# A nanobody against a Marinicauda S4 domain protein

## The starting interface

The starting design is a 125-residue nanobody (VHH) modelled against the strands and adjoining loops of an RNA-binding S4 domain-containing protein from Marinicauda. All structures and outcomes here are model predictions, untested by experiment.

Target sequence: MPQALGIQPGHRRREGVSEAGLDKPSSQRCDLWLFRARFFKSRAAATRFVDAGHVRVDRFGQIQRIERASFAVRPADILIFVIGQTALRLRVEDLADRRGPAREAQALYERLDQTM

Starting design: QVQLVESGGGVVQPGRSLRLSCAASGSIGILDIMGWYRQAPGKQRELVASIYTRTGDTNYADSVKGRFTISRDNSKNTMYLQMNSLKPEDTAVYYCYAIFLVRDEGGTLILGDYWGQGTQVTVSS

In silico complex, binder last:
Amino acid sequence: MPQALGIQPGHRRREGVSEAGLDKPSSQRCDLWLFRARFFKSRAAATRFVDAGHVRVDRFGQIQRIERASFAVRPADILIFVIGQTALRLRVEDLADRRGPAREAQALYERLDQTM
Amino acid sequence: QVQLVESGGGVVQPGRSLRLSCAASGSIGILDIMGWYRQAPGKQRELVASIYTRTGDTNYADSVKGRFTISRDNSKNTMYLQMNSLKPEDTAVYYCYAIFLVRDEGGTLILGDYWGQGTQVTVSS
Repeated sequence: MPQALGIQPGHRRREGVSEAGLDKPSSQRCDLWLFRARFFKSRAAATRFVDAGHVRVDRFGQIQRIERASFAVRPADILIFVIGQTALRLRVEDLADRRGPAREAQALYERLDQTM
Repeated sequence: QVQLVESGGGVVQPGRSLRLSCAASGSIGILDIMGWYRQAPGKQRELVASIYTRTGDTNYADSVKGRFTISRDNSKNTMYLQMNSLKPEDTAVYYCYAIFLVRDEGGTLILGDYWGQGTQVTVSS
């Protein structure tokens, strides 16, 4: 019951940090992820696209329409949507903490829509 | 627009088989995903099986793996669900589901979701 004097685990922690210095969320808003993955040039465009019901998610074999831009995507989710003339099926490989350069963005997903 | 018509439901004894069919009609676009959902009384609708037409990838609910097989006939936009070794817990209304790539009035390529009316499958002794 008594803890070590002068030091208490977690008494001062950054918001959103679950342990000392590691800040890795398990999910991320769909609109934010799409923006950081560089499918949209603005967050607002991504938000409108997702809110319009244009994205489906396949999660554990269950396909559903994402109805709100705030829907939390996770690694292993498969996202299905159309950009321009391209129908995309992407596995989420990682979540992003920023909108980085194209090479970093491409590492966030794997394209599954190509077999030809 | 797209119309999905299911057939093949019925009443059967445990251990028997049924084959469901779903025919897609309507001149609107390219079939991208087809699948079967089911809903038992008092339960949420659940995916049973799906197939991605461009890659041939399939998914099955754990409860039906090894017993059910989804397949399609590309020339007819028709999908089949072969249901073997049926169990009472497979009793449900089965719905055909499809996603097509379609063009809206402005020529933009979009996804359209379509559902059949459902067909009853009852497995009882």

Numbering is sequential along each chain and follows no antibody scheme. Every substitution is in the binder.

In CDR2, binder Tyr52 hydrogen bonds to target Asp58 and rests on target Ile80 and Arg89. Binder Asn59 also bonds to that aspartate, and binder Asp57 forms a salt bridge with that arginine. In CDR3, binder Leu101, Leu109 and Leu111 cover a patch that includes target Ile80, Val82 and Ala87, while binder Asp113 pairs with target Arg56 and Arg65. Framework residues Tyr37 and Leu47 meet the target from Gly61 to Ile63.

## The rim of the interface

Round 1. With p.Thr55Lys and p.Tyr97Ile, predicted association with the target deteriorates sharply. In the starting design, binder Thr55 lies against target Thr115, and binder Tyr97 grazes target Ile63. The variant has no reliable pose, so its contacts cannot show which substitution is responsible. Neither is kept.

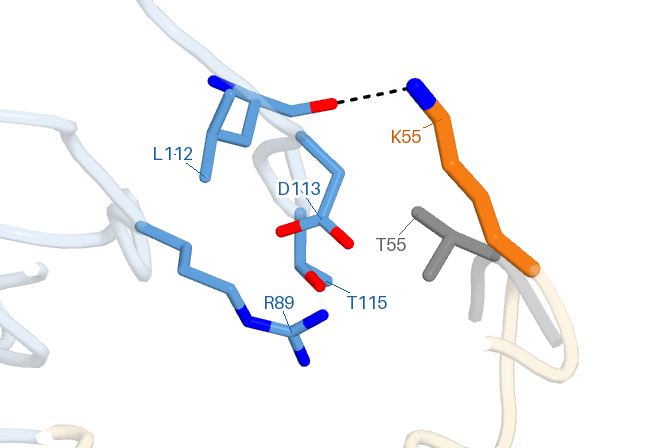
The site of p.Thr55Lys, with the old side chain in gray, the new one in orange, and target Arg89, Leu112, Asp113 and Thr115 in blue. Dashes in these pictures mark polar contacts in a single prediction; the text follows the consensus of the predictions, so the two can differ.

Round 2. The binder is modified through p.Ile28Gly and p.Gly112Ala, and its predicted affinity rises. Position 28 in CDR1 makes no lasting target contact in either form. In CDR3, Ala112 just reaches target Arg56, where glycine had no steady contact. So light a touch hardly explains the gain, though alanine may also make the loop less flexible. Both substitutions enter the working design.

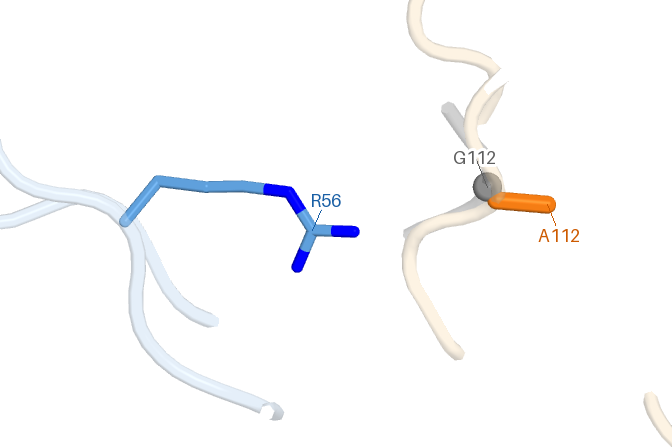
The site of p.Gly112Ala, with target Arg56.

## CDR2 and the CDR3 leucines

Round 3. The pair p.Tyr52Trp and p.Leu109Ala is flagged for a large predicted loss of affinity. Tryptophan is bulkier than tyrosine and lacks the hydroxyl suited to bonding with target Asp58. Alanine removes most of the side chain that covered target Val82 and Gln85. Either could be costly, but the variant cannot be placed with confidence, and both are dropped.

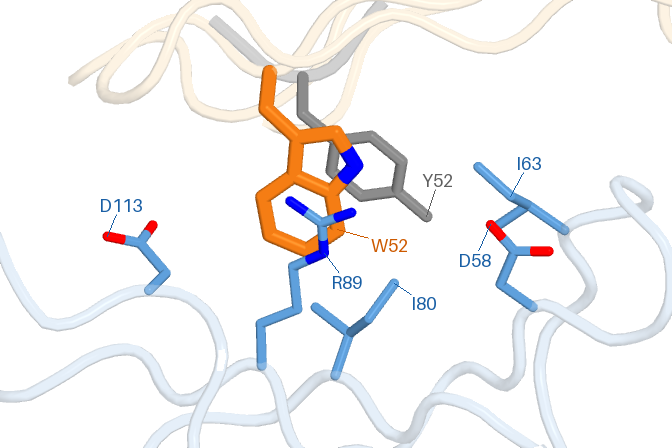
The site of p.Tyr52Trp, with target Asp58, Ile63, Ile80, Arg89 and Asp113.

Round 4. Computationally, the binder carrying p.Gly56Tyr and p.Leu101Pro binds less favorably than the working design. Binder position 56 has no steady contact before or after. Pro101 keeps leucine's contact with target Ala87 and adds target Thr115. Elsewhere, binder Leu47 loses its backbone hydrogen bond to target Gln62, binder Tyr52 leaves target Ile80, and binder Leu111 stops packing against target Arg56. These scattered losses suggest a shift in how the binder sits. The pair is discarded.

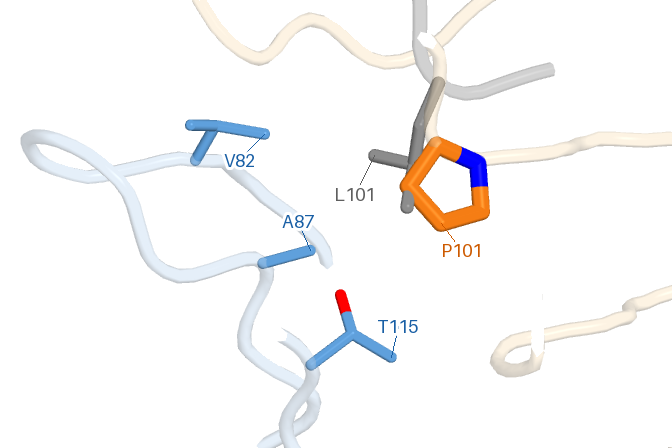
The site of p.Leu101Pro, with target Val82, Ala87 and Thr115.

Round 5. Due to p.Leu31Ile and p.Leu111Pro, the modelled interaction is severely undermined. Binder Leu31 has no regular target partner, whereas Leu111 sits against target Arg56, Ile80, Phe81 and Val82. Proline would offer that patch less side chain and constrain the backbone. It is the likelier cause, though there is no dependable pose to confirm this. Neither substitution is kept.

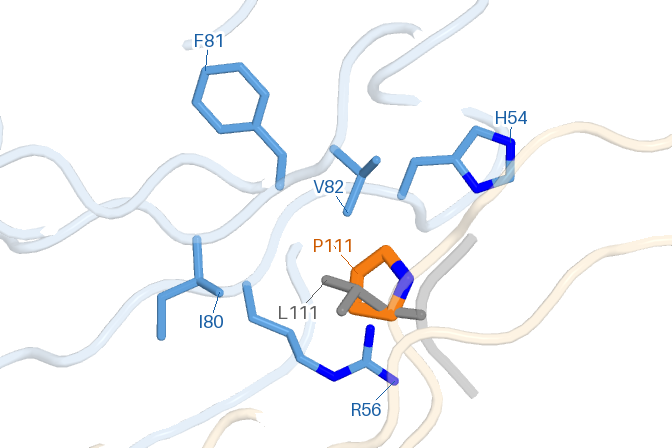
The site of p.Leu111Pro, with target His54, Arg56, Ile80, Phe81 and Val82.

## CDR1 and CDR2 around target Arg89

Round 6. With p.Asp32Tyr alone, predicted association improves. The CDR1 aspartate only brushed target Ile80. Tyrosine lies against target Ala87 and hydrogen bonds to target Asp113, and binder Thr55 gains a hydrogen bond to target Arg89. A longer, neutral side chain that can donate a hydrogen bond plausibly suits this partly nonpolar, partly acidic spot better than a carboxylate. Tyr32 joins the working design.

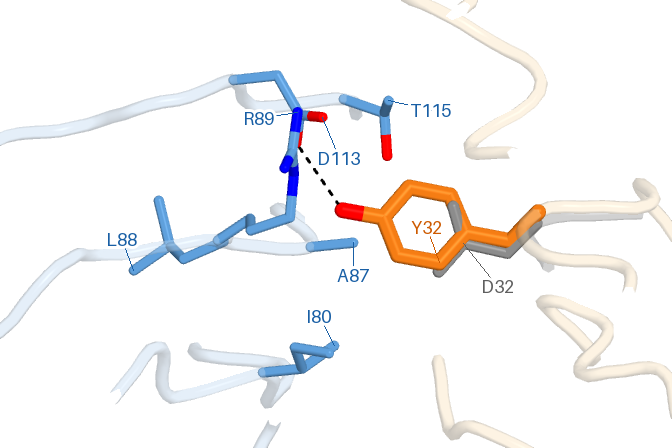
The site of p.Asp32Tyr, with target residues including Ile80, Ala87, Arg89 and Asp113.

Round 7. The binder is altered through p.Tyr32Phe and p.Tyr52Leu, and its computed affinity falls steeply. Phe32 still touches target Ala87 but has no hydroxyl for target Asp113. Leu52 loses the bond to target Asp58 and the packing against Ile80, and only skims target Arg89 and Asp113. Binder Thr55 and Asp57 both release target Arg89, and binder Leu47 loses its bond to target Gln62. The wider polar network seems to depend on one or both tyrosines, and both stay.

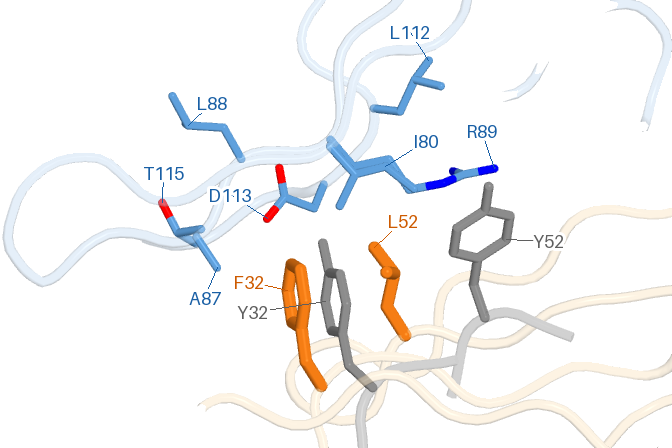
The sites of p.Tyr32Phe and p.Tyr52Leu, with target residues including Ile80, Ala87, Arg89 and Asp113.

## Along CDR3

Round 8. The substitution p.Arg103Tyr registers as making little difference to predicted affinity. Both side chains hydrogen bond to target Gln85, which suggests that this contact needs no positive charge. The working design retains Arg103.

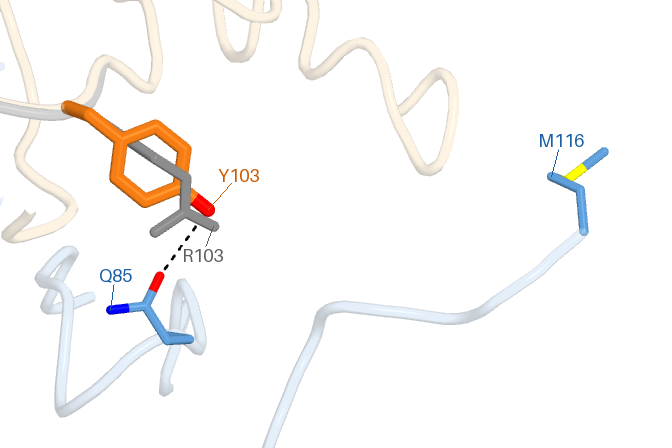
The site of p.Arg103Tyr, with target Gln85 and Met116.

Round 9. Computationally, the binder carrying p.Tyr97Arg and p.Leu101Asp binds far less favorably than the working design. No trustworthy pose emerges, so any explanation rests on the old contacts. Arginine would bring positive charge to where Tyr97 grazed target Arg56 and Ile63. Aspartate would put a carboxylate where Leu101 covered the nonpolar target Ala87. Both are dropped.

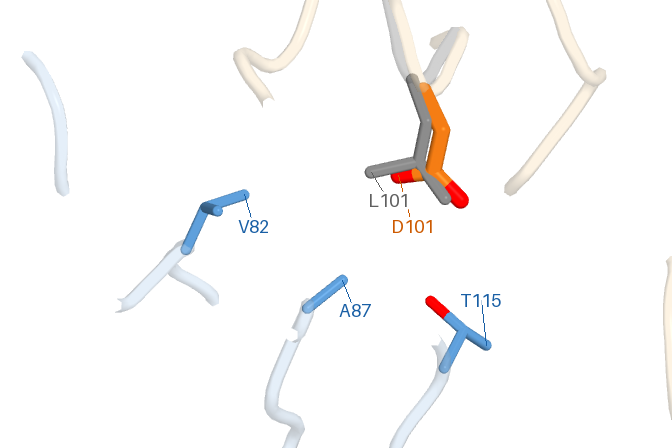
The site of p.Leu101Asp, with the variant laid onto the earlier design's pose beside target Val82, Ala87 and Thr115.

Round 10. Due to p.Leu111His and p.Asp113Asn, the predicted interaction is greatly weakened. Histidine is more polar than the leucine that covered target Ile80, Phe81 and Val82. Asparagine lacks the charge with which binder Asp113 bridged target Arg56 and Arg65. Either could explain the loss, but the variant's placement is uncertain. The working design is unchanged.

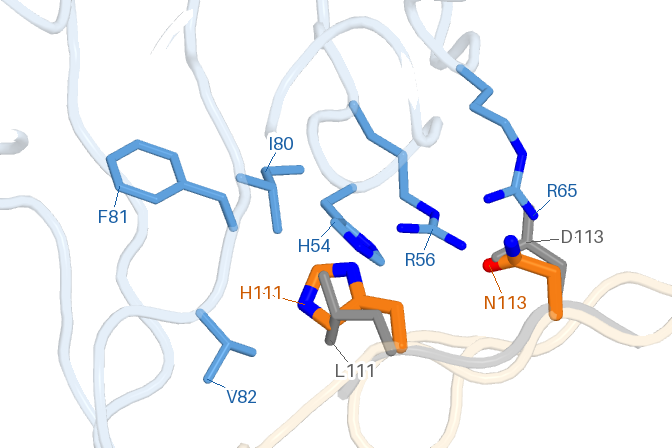
The sites of p.Leu111His and p.Asp113Asn, laid onto the earlier design's pose, with target residues including Arg56, Arg65, Ile80 and Val82.

Round 11. With p.Glu105Ser, predicted association seems to hold. Neither side chain makes a steady target contact, consistent with a position outside the interface. The working design keeps Glu105.

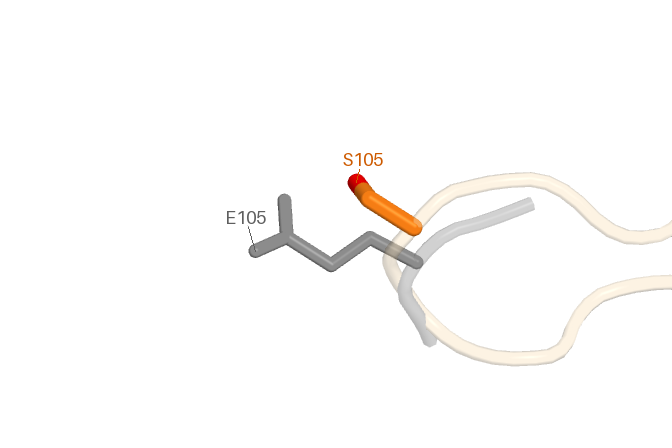
The site of p.Glu105Ser, with no target residue close enough to be drawn.

Round 12. The binder is changed through p.Arg103His and p.Leu109Glu, and its expected affinity falls. His103 only just reaches target Gln85, and the hydrogen bond is gone. Glu109 trades leucine's packing against target Val82 and Gln85 for glancing contacts with those residues and with target Gly84 and Thr86. Histidine may lack the reach of arginine or tyrosine, and glutamate is probably a poor partner for valine. Neither is kept.

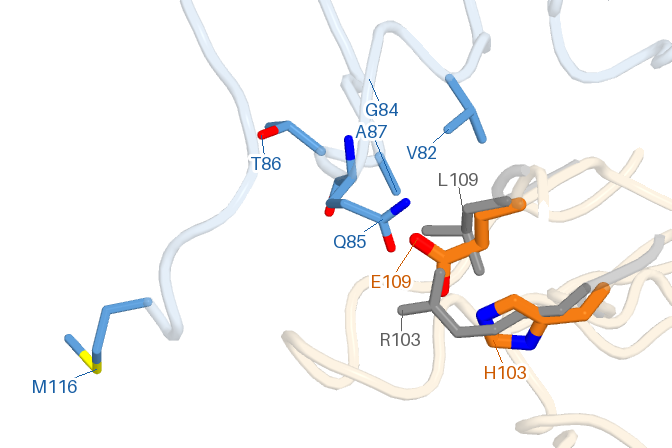
The sites of p.Leu109Glu and p.Arg103His, with target residues including Val82, Gly84, Gln85 and Thr86.

## The strand face around target Arg56 and Ile80

Round 13. The pair p.Ile30Thr and p.Leu111Phe is flagged for a predicted gain in affinity. Binder position 30 has no steady contact either way. Phe111 keeps leucine's packing against target Arg56, Ile80, Phe81 and Val82 and extends to Ala87, though its backbone hydrogen bond to Arg56 is no longer seen. Binder Arg54 gains packing and a salt bridge with target Asp113, while binder Tyr32 comes off target Ala87. The larger ring probably covers the nonpolar patch more fully, but its effect is not isolated. Both substitutions are carried forward.

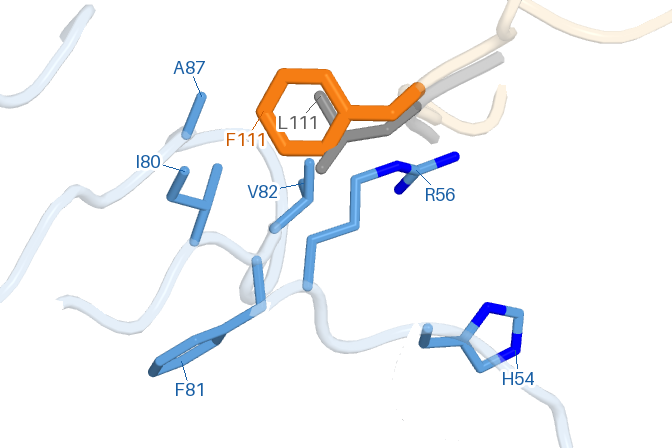
The site of p.Leu111Phe, with target residues including Arg56, Ile80, Phe81, Val82 and Ala87.

Round 14. Computationally, the binder carrying p.Tyr52Phe and p.Ala112Pro binds much less favorably than the working design. Phe52 still rests on target Ile80 and Arg89 but cannot hydrogen bond to target Asp58. Pro112, like alanine, only brushes target Arg56. Some contacts appear elsewhere: binder Tyr32 shows its bond to target Asp113, while target Arg56 gains packing from binder Ile99 and a backbone bond with binder Phe111. The missing hydroxyl, proline's backbone constraint, or both may outweigh these gains. The pair is discarded.

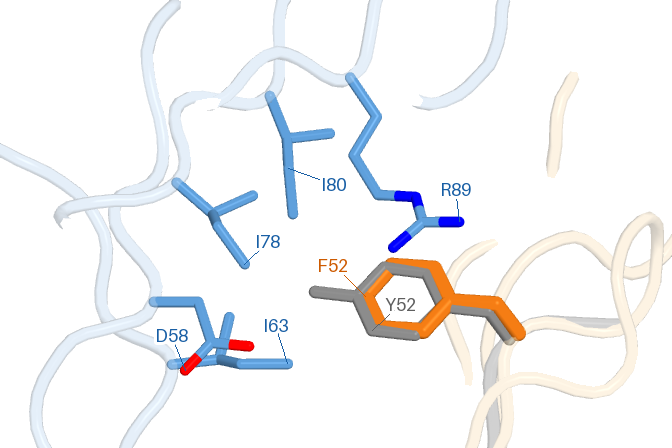
The site of p.Tyr52Phe, with target Asp58, Ile63, Ile78, Ile80 and Arg89.

Round 15. Due to p.Ile99Met and p.Leu101Ile, the modelled interaction is weakened. Met99 settles against target Arg56, which Ile99 only grazed. However, Ile101 hardly reaches target Ala87 and Thr115, and binder Leu109 loses its packing against target Val82. Branching closer to the backbone may fit position 101 less well, although methionine could also shift the loop. Neither is kept.

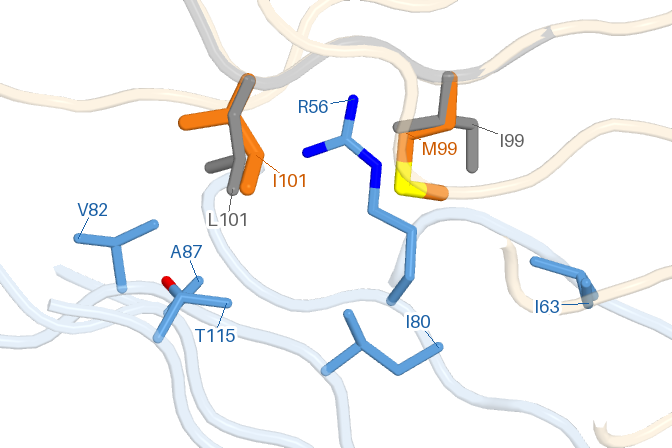
The sites of p.Leu101Ile and p.Ile99Met, with target residues including Arg56, Val82, Ala87 and Thr115.

## The interface as a whole

The best design comes from round 13 and carries p.Ile28Gly, p.Ile30Thr, p.Asp32Tyr, p.Leu111Phe and p.Gly112Ala. It is predicted to bind far better than the starting design, and its interface is modelled with confidence.

Final design: QVQLVESGGGVVQPGRSLRLSCAASGSGGTLYIMGWYRQAPGKQRELVASIYTRTGDTNYADSVKGRFTISRDNSKNTMYLQMNSLKPEDTAVYYCYAIFLVRDEGGTLIFADYWGQGTQVTVSS

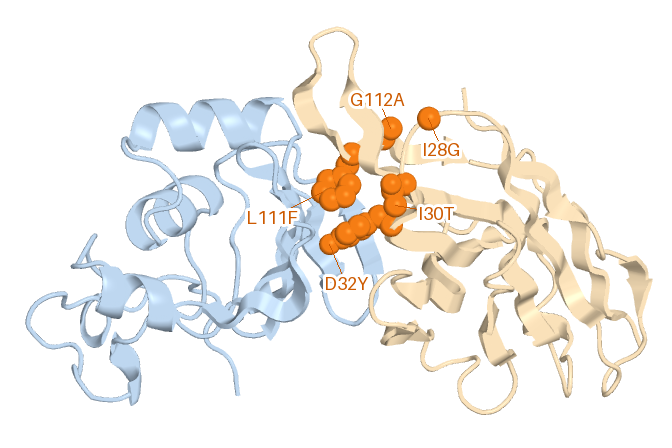
The whole final complex, with the target in pale blue, the binder in pale orange, and side chains that differ from the start as orange spheres.

The predictions favor a binder that covers target Ile80, Phe81, Val82 and Ala87 with sizeable nonpolar side chains: phenylalanine at binder position 111 and leucines at 101 and 109. Around that patch they favor matched polar partners. Binder Tyr52 and Asn59 bond to target Asp58, binder Asp57 pairs with target Arg89, binder Asp113 with target Arg56 and Arg65, and binder Arg54 with the target's own Asp113.

Tyrosine over aspartate at binder position 32 is the only gain traced to a single substitution, although Tyr32 is not among the steady contacts of the final model. Binder position 103 accepts arginine or tyrosine, each bonding to target Gln85, and position 105 tolerates serine.

The predictions disfavor replacing binder Tyr52, even with another aromatic residue. They also disfavor shortened, polar or charged side chains over the nonpolar patch, removing the charge of binder Asp113, and proline at binder positions 101, 111 or 112. Each of these cautions is an inference from paired substitutions.